# Minibinder swaps against a PhnB-like domain-containing protein

The target is a PhnB-like domain-containing protein.

Target sequence: MPAITPSLWFDHNLAEAAQFYTSVFPNSQIEGFNRHTEAGPGEPGTVISGTFVLDGVRFIGINGGPQFPFTEAVSFTVNCKDQDEVDYYWDRLTQGGTESQCGWCKDRFGLSWQIVPDRLYELLSDPDPARAAAATTAMLGMHKIVVAELEEAVNAAG

Starting binder: GFEKLVDELFKALSKIDEESIKKGKKIVVELFAEAAKMDDKEKEEAKKILEKAIEKAPNRIGVMAYEAIYRFLSQ

Predicted complex (target, then binder):
């Protein structure tokens, strides 16, 4: 079975990005960087590409420059077991970045993340329409997902 | 009816500001109430309307709102 490895295009900041991501996620490390040599076309010692692992998932990074910025067309979901994990990842990933709606954010490199507690999907899937609507409408008003606020809205509906 | 509410939700969520979100929330409640009354044939027609709305949705909030109602109809 083939392995699929995400490859991320960075604006000359791959080393900074890899250090940042591996400081945030458990079970993570930088595997290594390829660097320009004195014989090559770039400034010697600067990073060309590399690999790093985040929570057991390998990524390729390419220091390709500014021509391919990240968009929301691709995002990575962080599945959080509870509010403590949501708070931790939200705080770390939004530093220098942008908070968005419904658990979405962009980090300071422009990469999109969804920081999502398991409880959100459970509440959204409630078979009772008033409870499902309460969970949905509460979520629509959030940036960071707050499980207690979802629970309160759902409990108030029935 | 349902298709008109879907169109109203599209318009309400075209801007991502506090007042637009409040208006969108009220429409979402109405859409769930309408969905709860549907028989199987009506549910299938509503799902087709929502599929088109998801394809054309103005932003992620719109997509998430339409998907929530679609999921409810698929139960």
């Amino acid at each position: 079975m083939p392995a699929i490895t995400p490859s991320l295009w960075f604006d000359h900041n791959l080393a900074e990005a890899a250090q940042f991501y591996t400081s945030v996620f458990p079970n993570s490390q930088i595997e290594g960087f390829n660097r320009h040599t004195e014989a090559g076309p770039g400034e010697p010692g600067t990073v060309i590409s590399g690999t790093f692992v985040l929570d057991g998932v390998r990524f390729i990074g390419i220091n390709g420059g500014p021509q391919f910025p990240f968009t929301e067309a691709v995002s990575f979901t962080v599945n959080c077991k509870d509010q403590d994990e949501v708070d931790y990842y939200w705080d770390r990933l939004t530093q220098g970045g942008t908070e968005s709606q419904c658990g979405w954010c962009k980090d300071r490199f422009g990469l999109s993340w969804q920081i999502v507690p398991d409880r959100l999907y459970e509440l959204l899937s409630d078979p009772d329409p008033a409870r499902a609507a309460a969970a949905t409408t509460a979520m629509l008003g959030m940036h960071k997902i707050v499980v207690a606020e979802l629970e309160e809205a759902v409990n108030a509906a029935g | 009816g349902f298709e008109k509410l879907v169109d109203e939700l599209f318009k309400a969520l075209s801007k991502i500001d506090e007042e637009s979100i409040k208006k969108g929330k009220k429409i979402v409640v109405e859409l769930f109430a309408e969905a709860a009354k549907m028989d199987d044939k009506e549910k299938e027609e509503a799902k087709k309307i929502l599929e088109k709305a998801i394809e054309k949705a103005p932003n992620r909030i719109g997509v998430m709102a339409y998907e929530a109602i679609y999921r409810f109809l698929s139960q």

All structures and binding effects here are computed estimates that would need confirming by experiment.

## K25V and M64L

In the starting binder, Lys25 rests against target Thr137, and Met64 against target Cys102 and Met139. The mutant is predicted to perform on par with the start, which is kept. Leu64 holds the same partners and Val25 adds target Leu140, but binder Ala65 loses Leu140, so the changes may cancel.

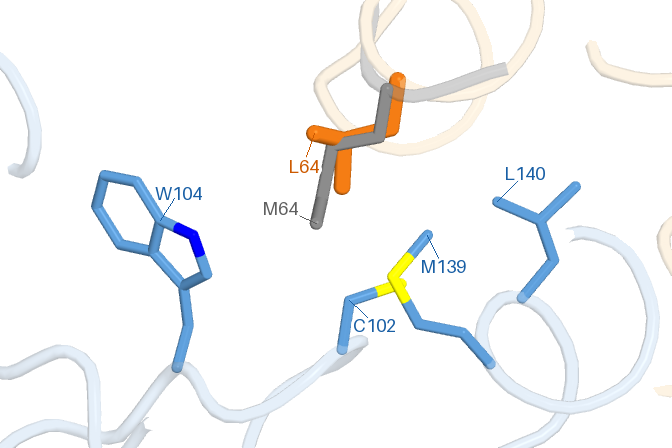
M64L near target Cys102, Trp104, Met139 and Leu140, with the old side chain gray, the new one orange and target residues blue. Throughout, dashed lines are the polar contacts of just the one model drawn; the description keeps to bonds found in a majority of the models.

## A36I

Ala36, on binder helix 2, touches target Pro129. With A36I applied, predicted binding is greatly reduced. No reliable bound arrangement emerges, perhaps because there is too little room for a branched side chain beside the proline ring.

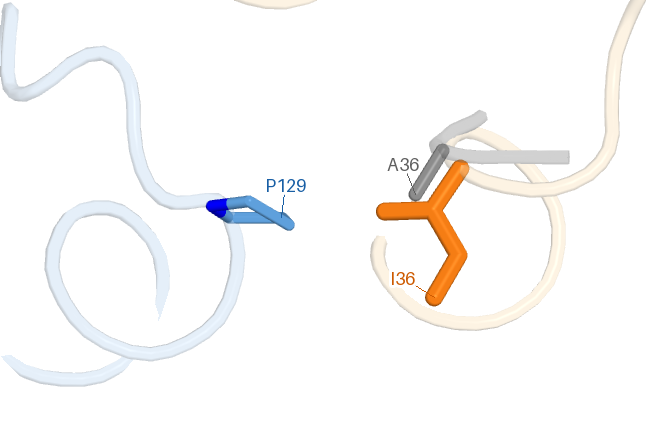
A36I beside target Pro129.

## F32R

Binder Phe32 lies across Ala132, Ala133 and Thr136 of a target helix. F32R is predicted to be strongly affinity-lowering. The binder's placement becomes uncertain. These small residues probably offer a good surface for a ring but little to compensate a buried charge.

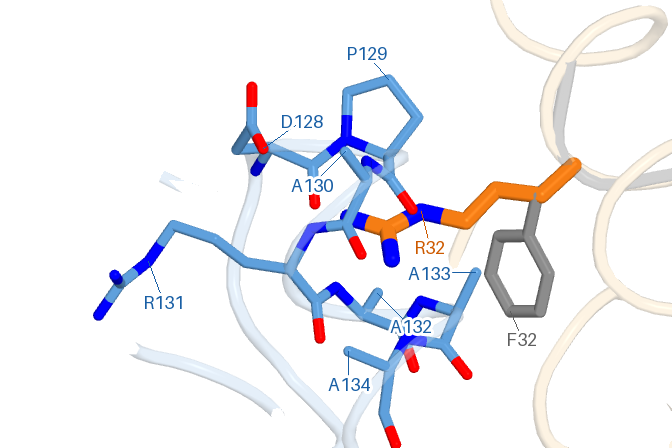
F32R laid onto the earlier pose, near target Pro129, Ala132 and Ala133.

## M64Q

Met64, on binder helix 4, meets target Cys102 and Met139. If the binder takes on M64Q, its engagement is expected to be impaired. Gln64 reaches the same pair, while binder Ile16 loses target Gln101. A polar amide likely suits these two sulfur-containing side chains less well than methionine or leucine does.

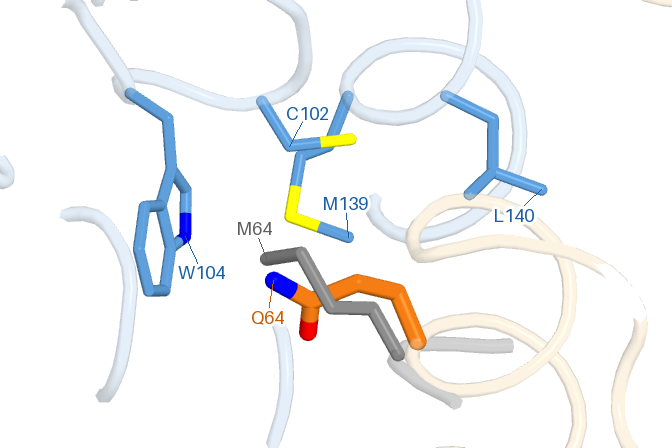
M64Q among target Cys102, Trp104, Met139 and Leu140.

## K25Q, F32Y and Y66F

Binder Lys25 touches target Thr137, Phe32 covers target Ala132, Ala133 and Thr136, and Tyr66 has no lasting partner. Built from the starting design, this mutant is modelled as the stronger binder and becomes the best design so far.

Gln25 adds a hydrogen bond to the backbone of Thr137. Tyr32 keeps the ring's contacts, reaches target Pro129 and hydrogen-bonds to Thr136, while Phe66 stays out of the interface. The new hydrogen bonds plausibly help, though this mutant cannot separate the three swaps.

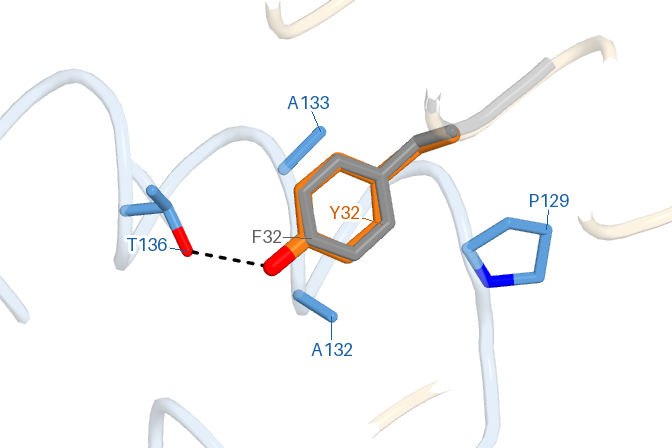
F32Y against target Pro129, Ala132, Ala133 and Thr136.

## Q25S, A68H and F72E

Binder Gln25 bonds to the backbone of target Thr137, Ala68 touches target Thr136, and Phe72 covers target Pro129 and Ala132. The mutant is predicted to perform far worse than the best design so far. It yields no dependable complex. A shorter reach at 25, crowding at 68 or charge on a nonpolar patch could each contribute.

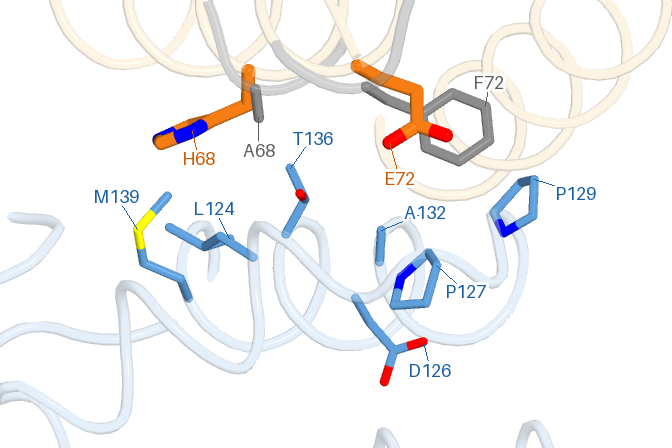
F72E and A68H near target Pro127, Pro129, Ala132 and Thr136.

## Y32G and R60I

Binder Tyr32 spans the target patch from Pro129 to Thr136. Binder Arg60 forms a salt bridge with target Glu72, hydrogen-bonds to target Ser100 and leans on target Trp104. With both swaps applied, computed binding drops sharply. The model cannot place the binder with confidence. Losing the whole ring is a plausible cause, and glycine may also loosen the helix.

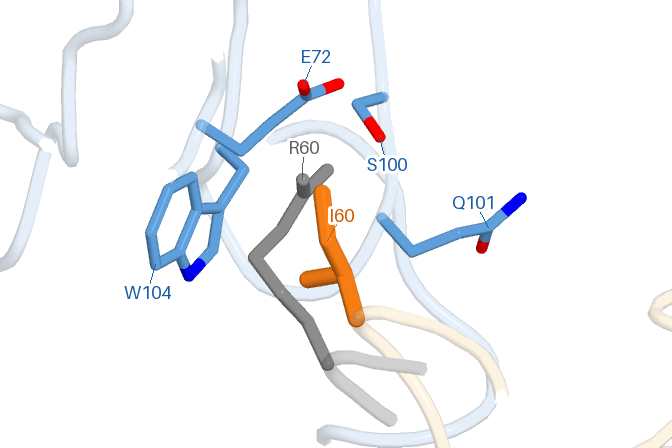
R60I near target Glu72, Ser100, Gln101 and Trp104.

## Q25E

Binder Gln25 touches target Thr137 and hydrogen-bonds to its backbone. Q25E is computed to lower affinity greatly. Glu25 still touches Thr137, but the bond is gone. Glutamate has nearly the same shape yet cannot donate a hydrogen to a backbone carbonyl, which, together with its charge, probably explains the loss.

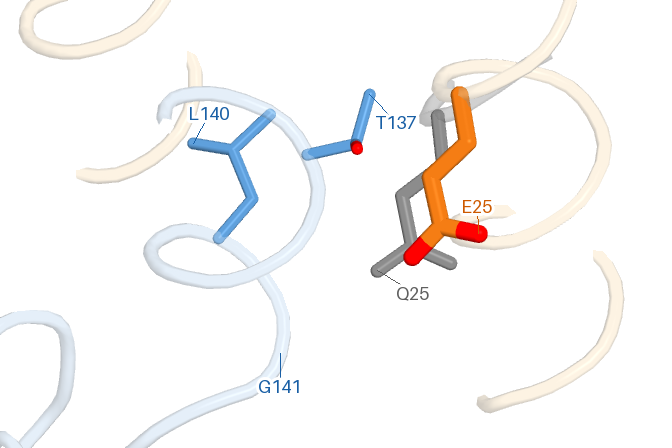
Q25E beside target Thr137, Leu140 and Gly141.

## Y32I

Binder Tyr32 covers target Pro129, Ala132 and Ala133 and bonds to Thr136. If the binder takes on Y32I, its engagement is expected to be severely impaired. No trustworthy pose results. Hydrophobicity alone seems insufficient here, since isoleucine lacks the broad, flat face that tyrosine and phenylalanine share.

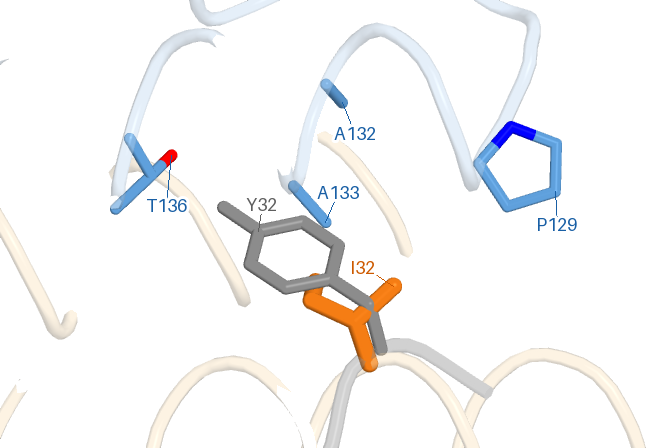
Y32I facing target Pro129, Ala132, Ala133 and Thr136.

## Y32A, I61E and F72L

Binder Tyr32 and Phe72 both touch target Pro129 and Ala132, while Ile61 meets target Gln101. Compared with the best design so far, this mutant is modelled as a much weaker binder. Its contacts cannot be assigned reliably. Removing both rings probably uncovers the patch around Pro129, and the charge at 61 may add to the cost.

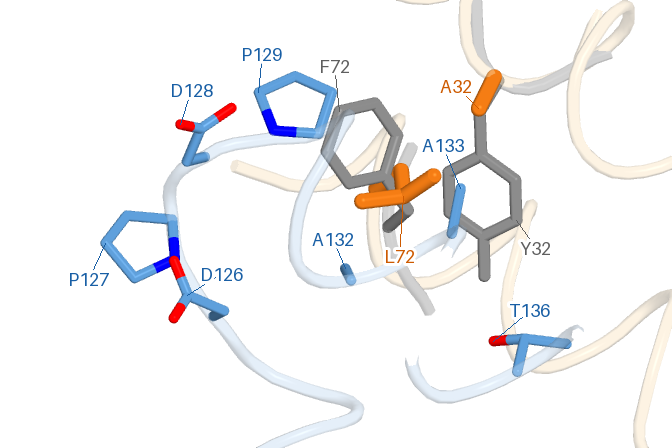
Y32A and F72L around target Pro129, Ala132, Ala133 and Thr136.

## I16L, F72N and Q75D

Binder Ile16 touches target Gln101, Phe72 sits on target Pro129 and Ala132, and Gln75 bonds to the backbone of target Ser125. The mutant is predicted to fall far below the best design so far. It finds no convincing position on the target. Trading a ring for a small amide may matter, as may aspartate's inability to donate a hydrogen bond.

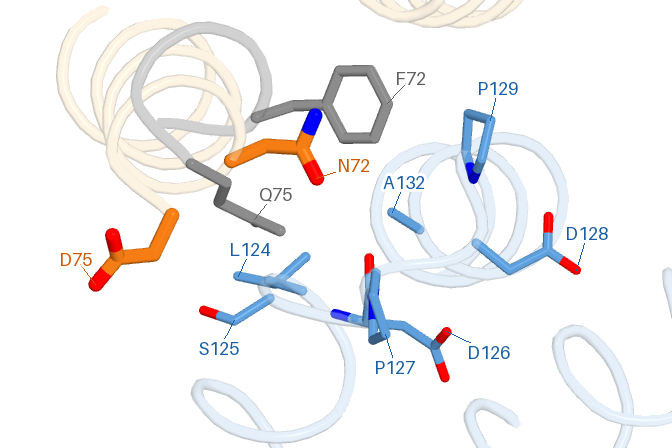
F72N and Q75D near target Ser125, Pro127, Pro129 and Ala132.

## A36E, R71Y and Q75K

Binder Ala36 meets target Pro129, Arg71 only grazes target Tyr121, and Gln75 bonds to the backbone of target Ser125. With these swaps applied, binding is expected to be much reduced. The bound arrangement is uncertain. A larger residue at 36 echoes A36I, but the other two swaps may share the blame.

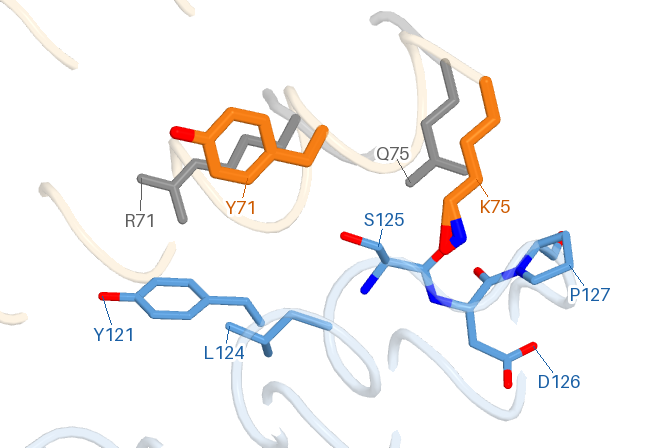
Q75K and R71Y near target Tyr121, Leu124 and Ser125.

## I21L, Y32V and I61M

Binder Ile21 brushes target Leu140 and Gly141, Tyr32 covers the target patch around Ala132, and Ile61 touches target Gln101. The combination is predicted to be strongly affinity-lowering. No clear binding mode appears. Valine is branched like isoleucine and smaller still, so Y32V could suffice to explain this, though it is not tested alone.

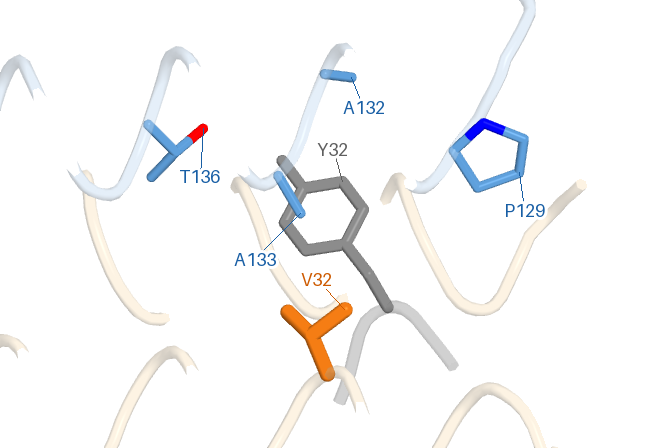
Y32V beside target Pro129, Ala132, Ala133 and Thr136.

## Y32L, M64V and F72I

Binder Tyr32 and Phe72 share target Pro129 and Ala132, and Met64 contacts target Cys102 and Met139. If the binder takes on all three swaps, its predicted engagement suffers badly. The modelled complex is unreliable. All three replacements are nonpolar, which suggests that shape and reach matter as well as hydrophobicity.

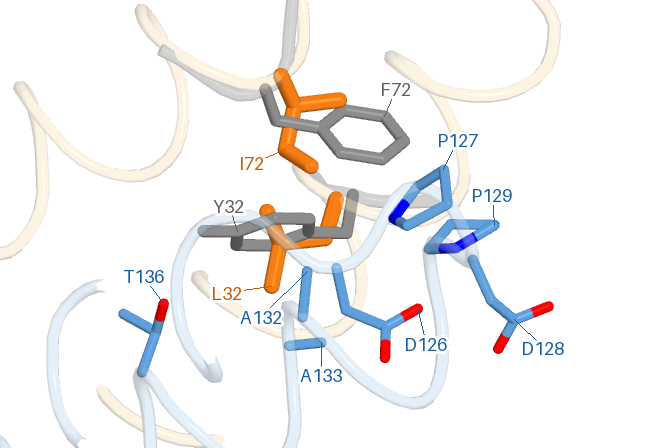
Y32L and F72I laid onto the earlier pose, near target Pro129, Ala132 and Thr136.

## R60K, A68M and F72N

Binder Arg60 engages target Glu72, Ser100 and Trp104, Ala68 touches target Thr136, and Phe72 covers target Pro129 and Ala132. Built from the best design so far, the mutant is computed to be by far the weaker binder.

Lys60 keeps Ser100 and Trp104 but loses the salt bridge. Met68 adds target Leu124, while Asn72 only skims the ring's former partners. The lost packing at 72 is a likely contributor, although no swap is isolated.

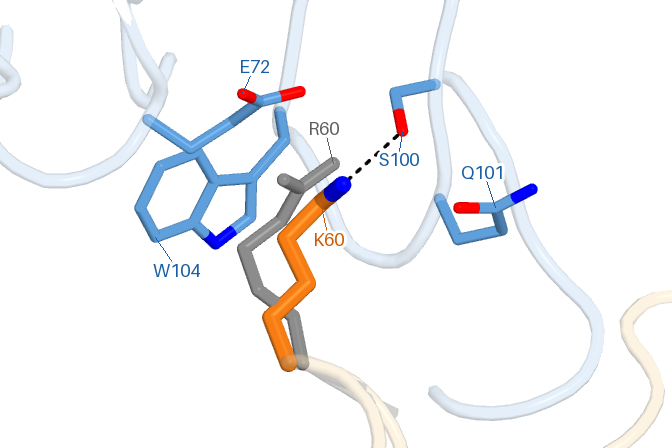
R60K near target Glu72, Ser100, Gln101 and Trp104.

## Y32F, R60Q and F72G

Binder Tyr32 hydrogen-bonds to target Thr136, Arg60 pairs with target Glu72, and Phe72 rests on target Pro129 and Ala132. The mutant is predicted to perform much worse than the best design so far. Its placement is unresolved. Since the starting binder accommodates Phe32, suspicion falls more on the missing ring at 72, without clearing the other swaps.

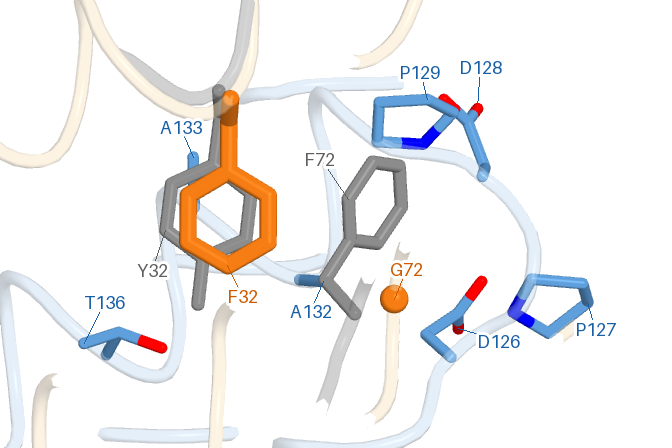
Y32F and F72G around target Pro127, Pro129, Ala132 and Thr136.

## R60I

Binder Arg60 makes a salt bridge to target Glu72, bonds to target Ser100 and lies against target Trp104. With R60I applied alone, predicted binding is enhanced, and the swap joins K25Q, F32Y and Y66F in the best design so far.

Ile60 keeps only Trp104, so the contacts alone do not explain the gain. A compact nonpolar group on the indole may be worth more than polar bonds that compete with water. The result also points to Y32G as the damaging swap in the earlier pair.

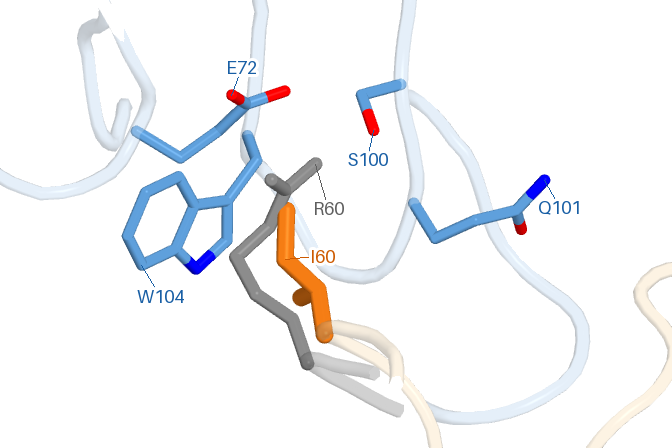
R60I beside target Trp104, with Glu72, Ser100 and Gln101.

## A36G and L73A

Binder Ala36 touches target Pro129, while Leu73 has no steady target partner. The pair is predicted to be affinity-enhancing, and both swaps are carried forward. Gly36 only grazes Pro129, and Ala73 remains off the interface. Neither adds a contact. Less bulk may let the helices settle better around the proline, but either swap could be responsible.

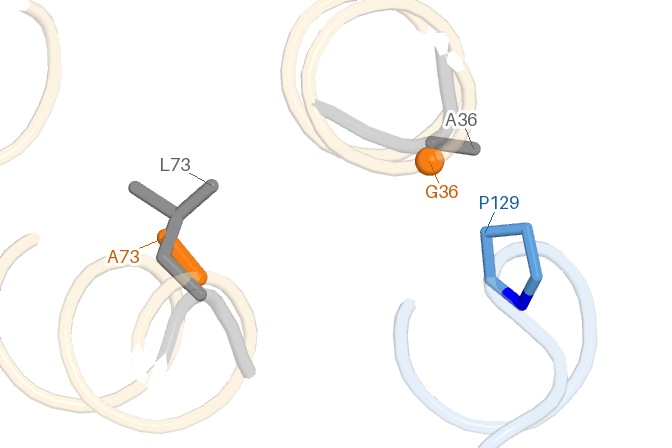
A36G and L73A with target Pro129.

## D7N

Asp7, on binder helix 1, makes no persistent contact with the target. If the binder takes on D7N, its engagement is expected to be preserved, and the swap is not kept. Asn7 also lacks a target partner, which probably explains why removing the charge matters little.

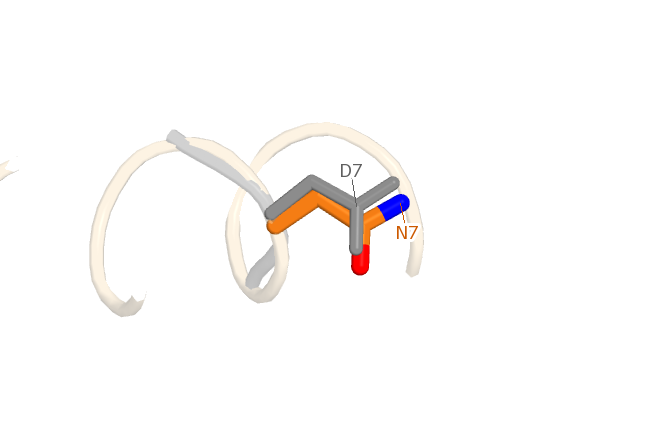
D7N, with no target residue close enough to be drawn.

## The resulting design and what the target favors

The overall best design carries K25Q, F32Y, A36G, R60I, Y66F and L73A. It is predicted to bind far better than the start, with a confidently modelled interface.

Final sequence: GFEKLVDELFKALSKIDEESIKKGQKIVVELYAEAGKMDDKEKEEAKKILEKAIEKAPNIIGVMAFEAIYRFASQ

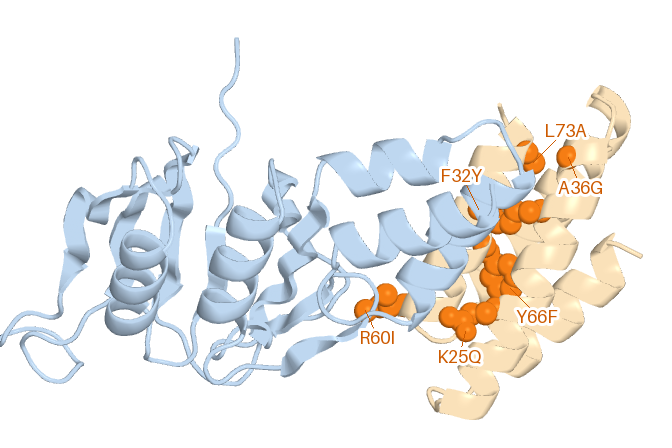
The whole final complex, with the target pale blue, the binder pale orange and side chains that differ from the start as orange spheres.

On binder helix 2, the predictions favor an aromatic ring at 32, with tyrosine covering target Pro129, Ala132 and Ala133 and bonding to Thr136. They also favor a neutral hydrogen-bond donor at 25 for the backbone of target Thr137, and a very small residue at 36. Binder Val28, never varied, touches target Thr136 and Thr137.

On helix 4, they favor nonpolar side chains: isoleucine at 60 against target Trp104, and methionine, or possibly leucine, at 64 against target Cys102 and Met139. Binder Phe72, over target Pro127, Pro129 and Ala132, appears worth keeping, though it is only replaced alongside other swaps. Binder Ile61 and Ala65 on target Leu140, and Ala68 on target Thr136, complete this face.

The predictions disfavor arginine or aliphatic residues at 32, glutamate at 25, bulk at 36 and a polar amide at 64. They do not require the salt bridge to target Glu72.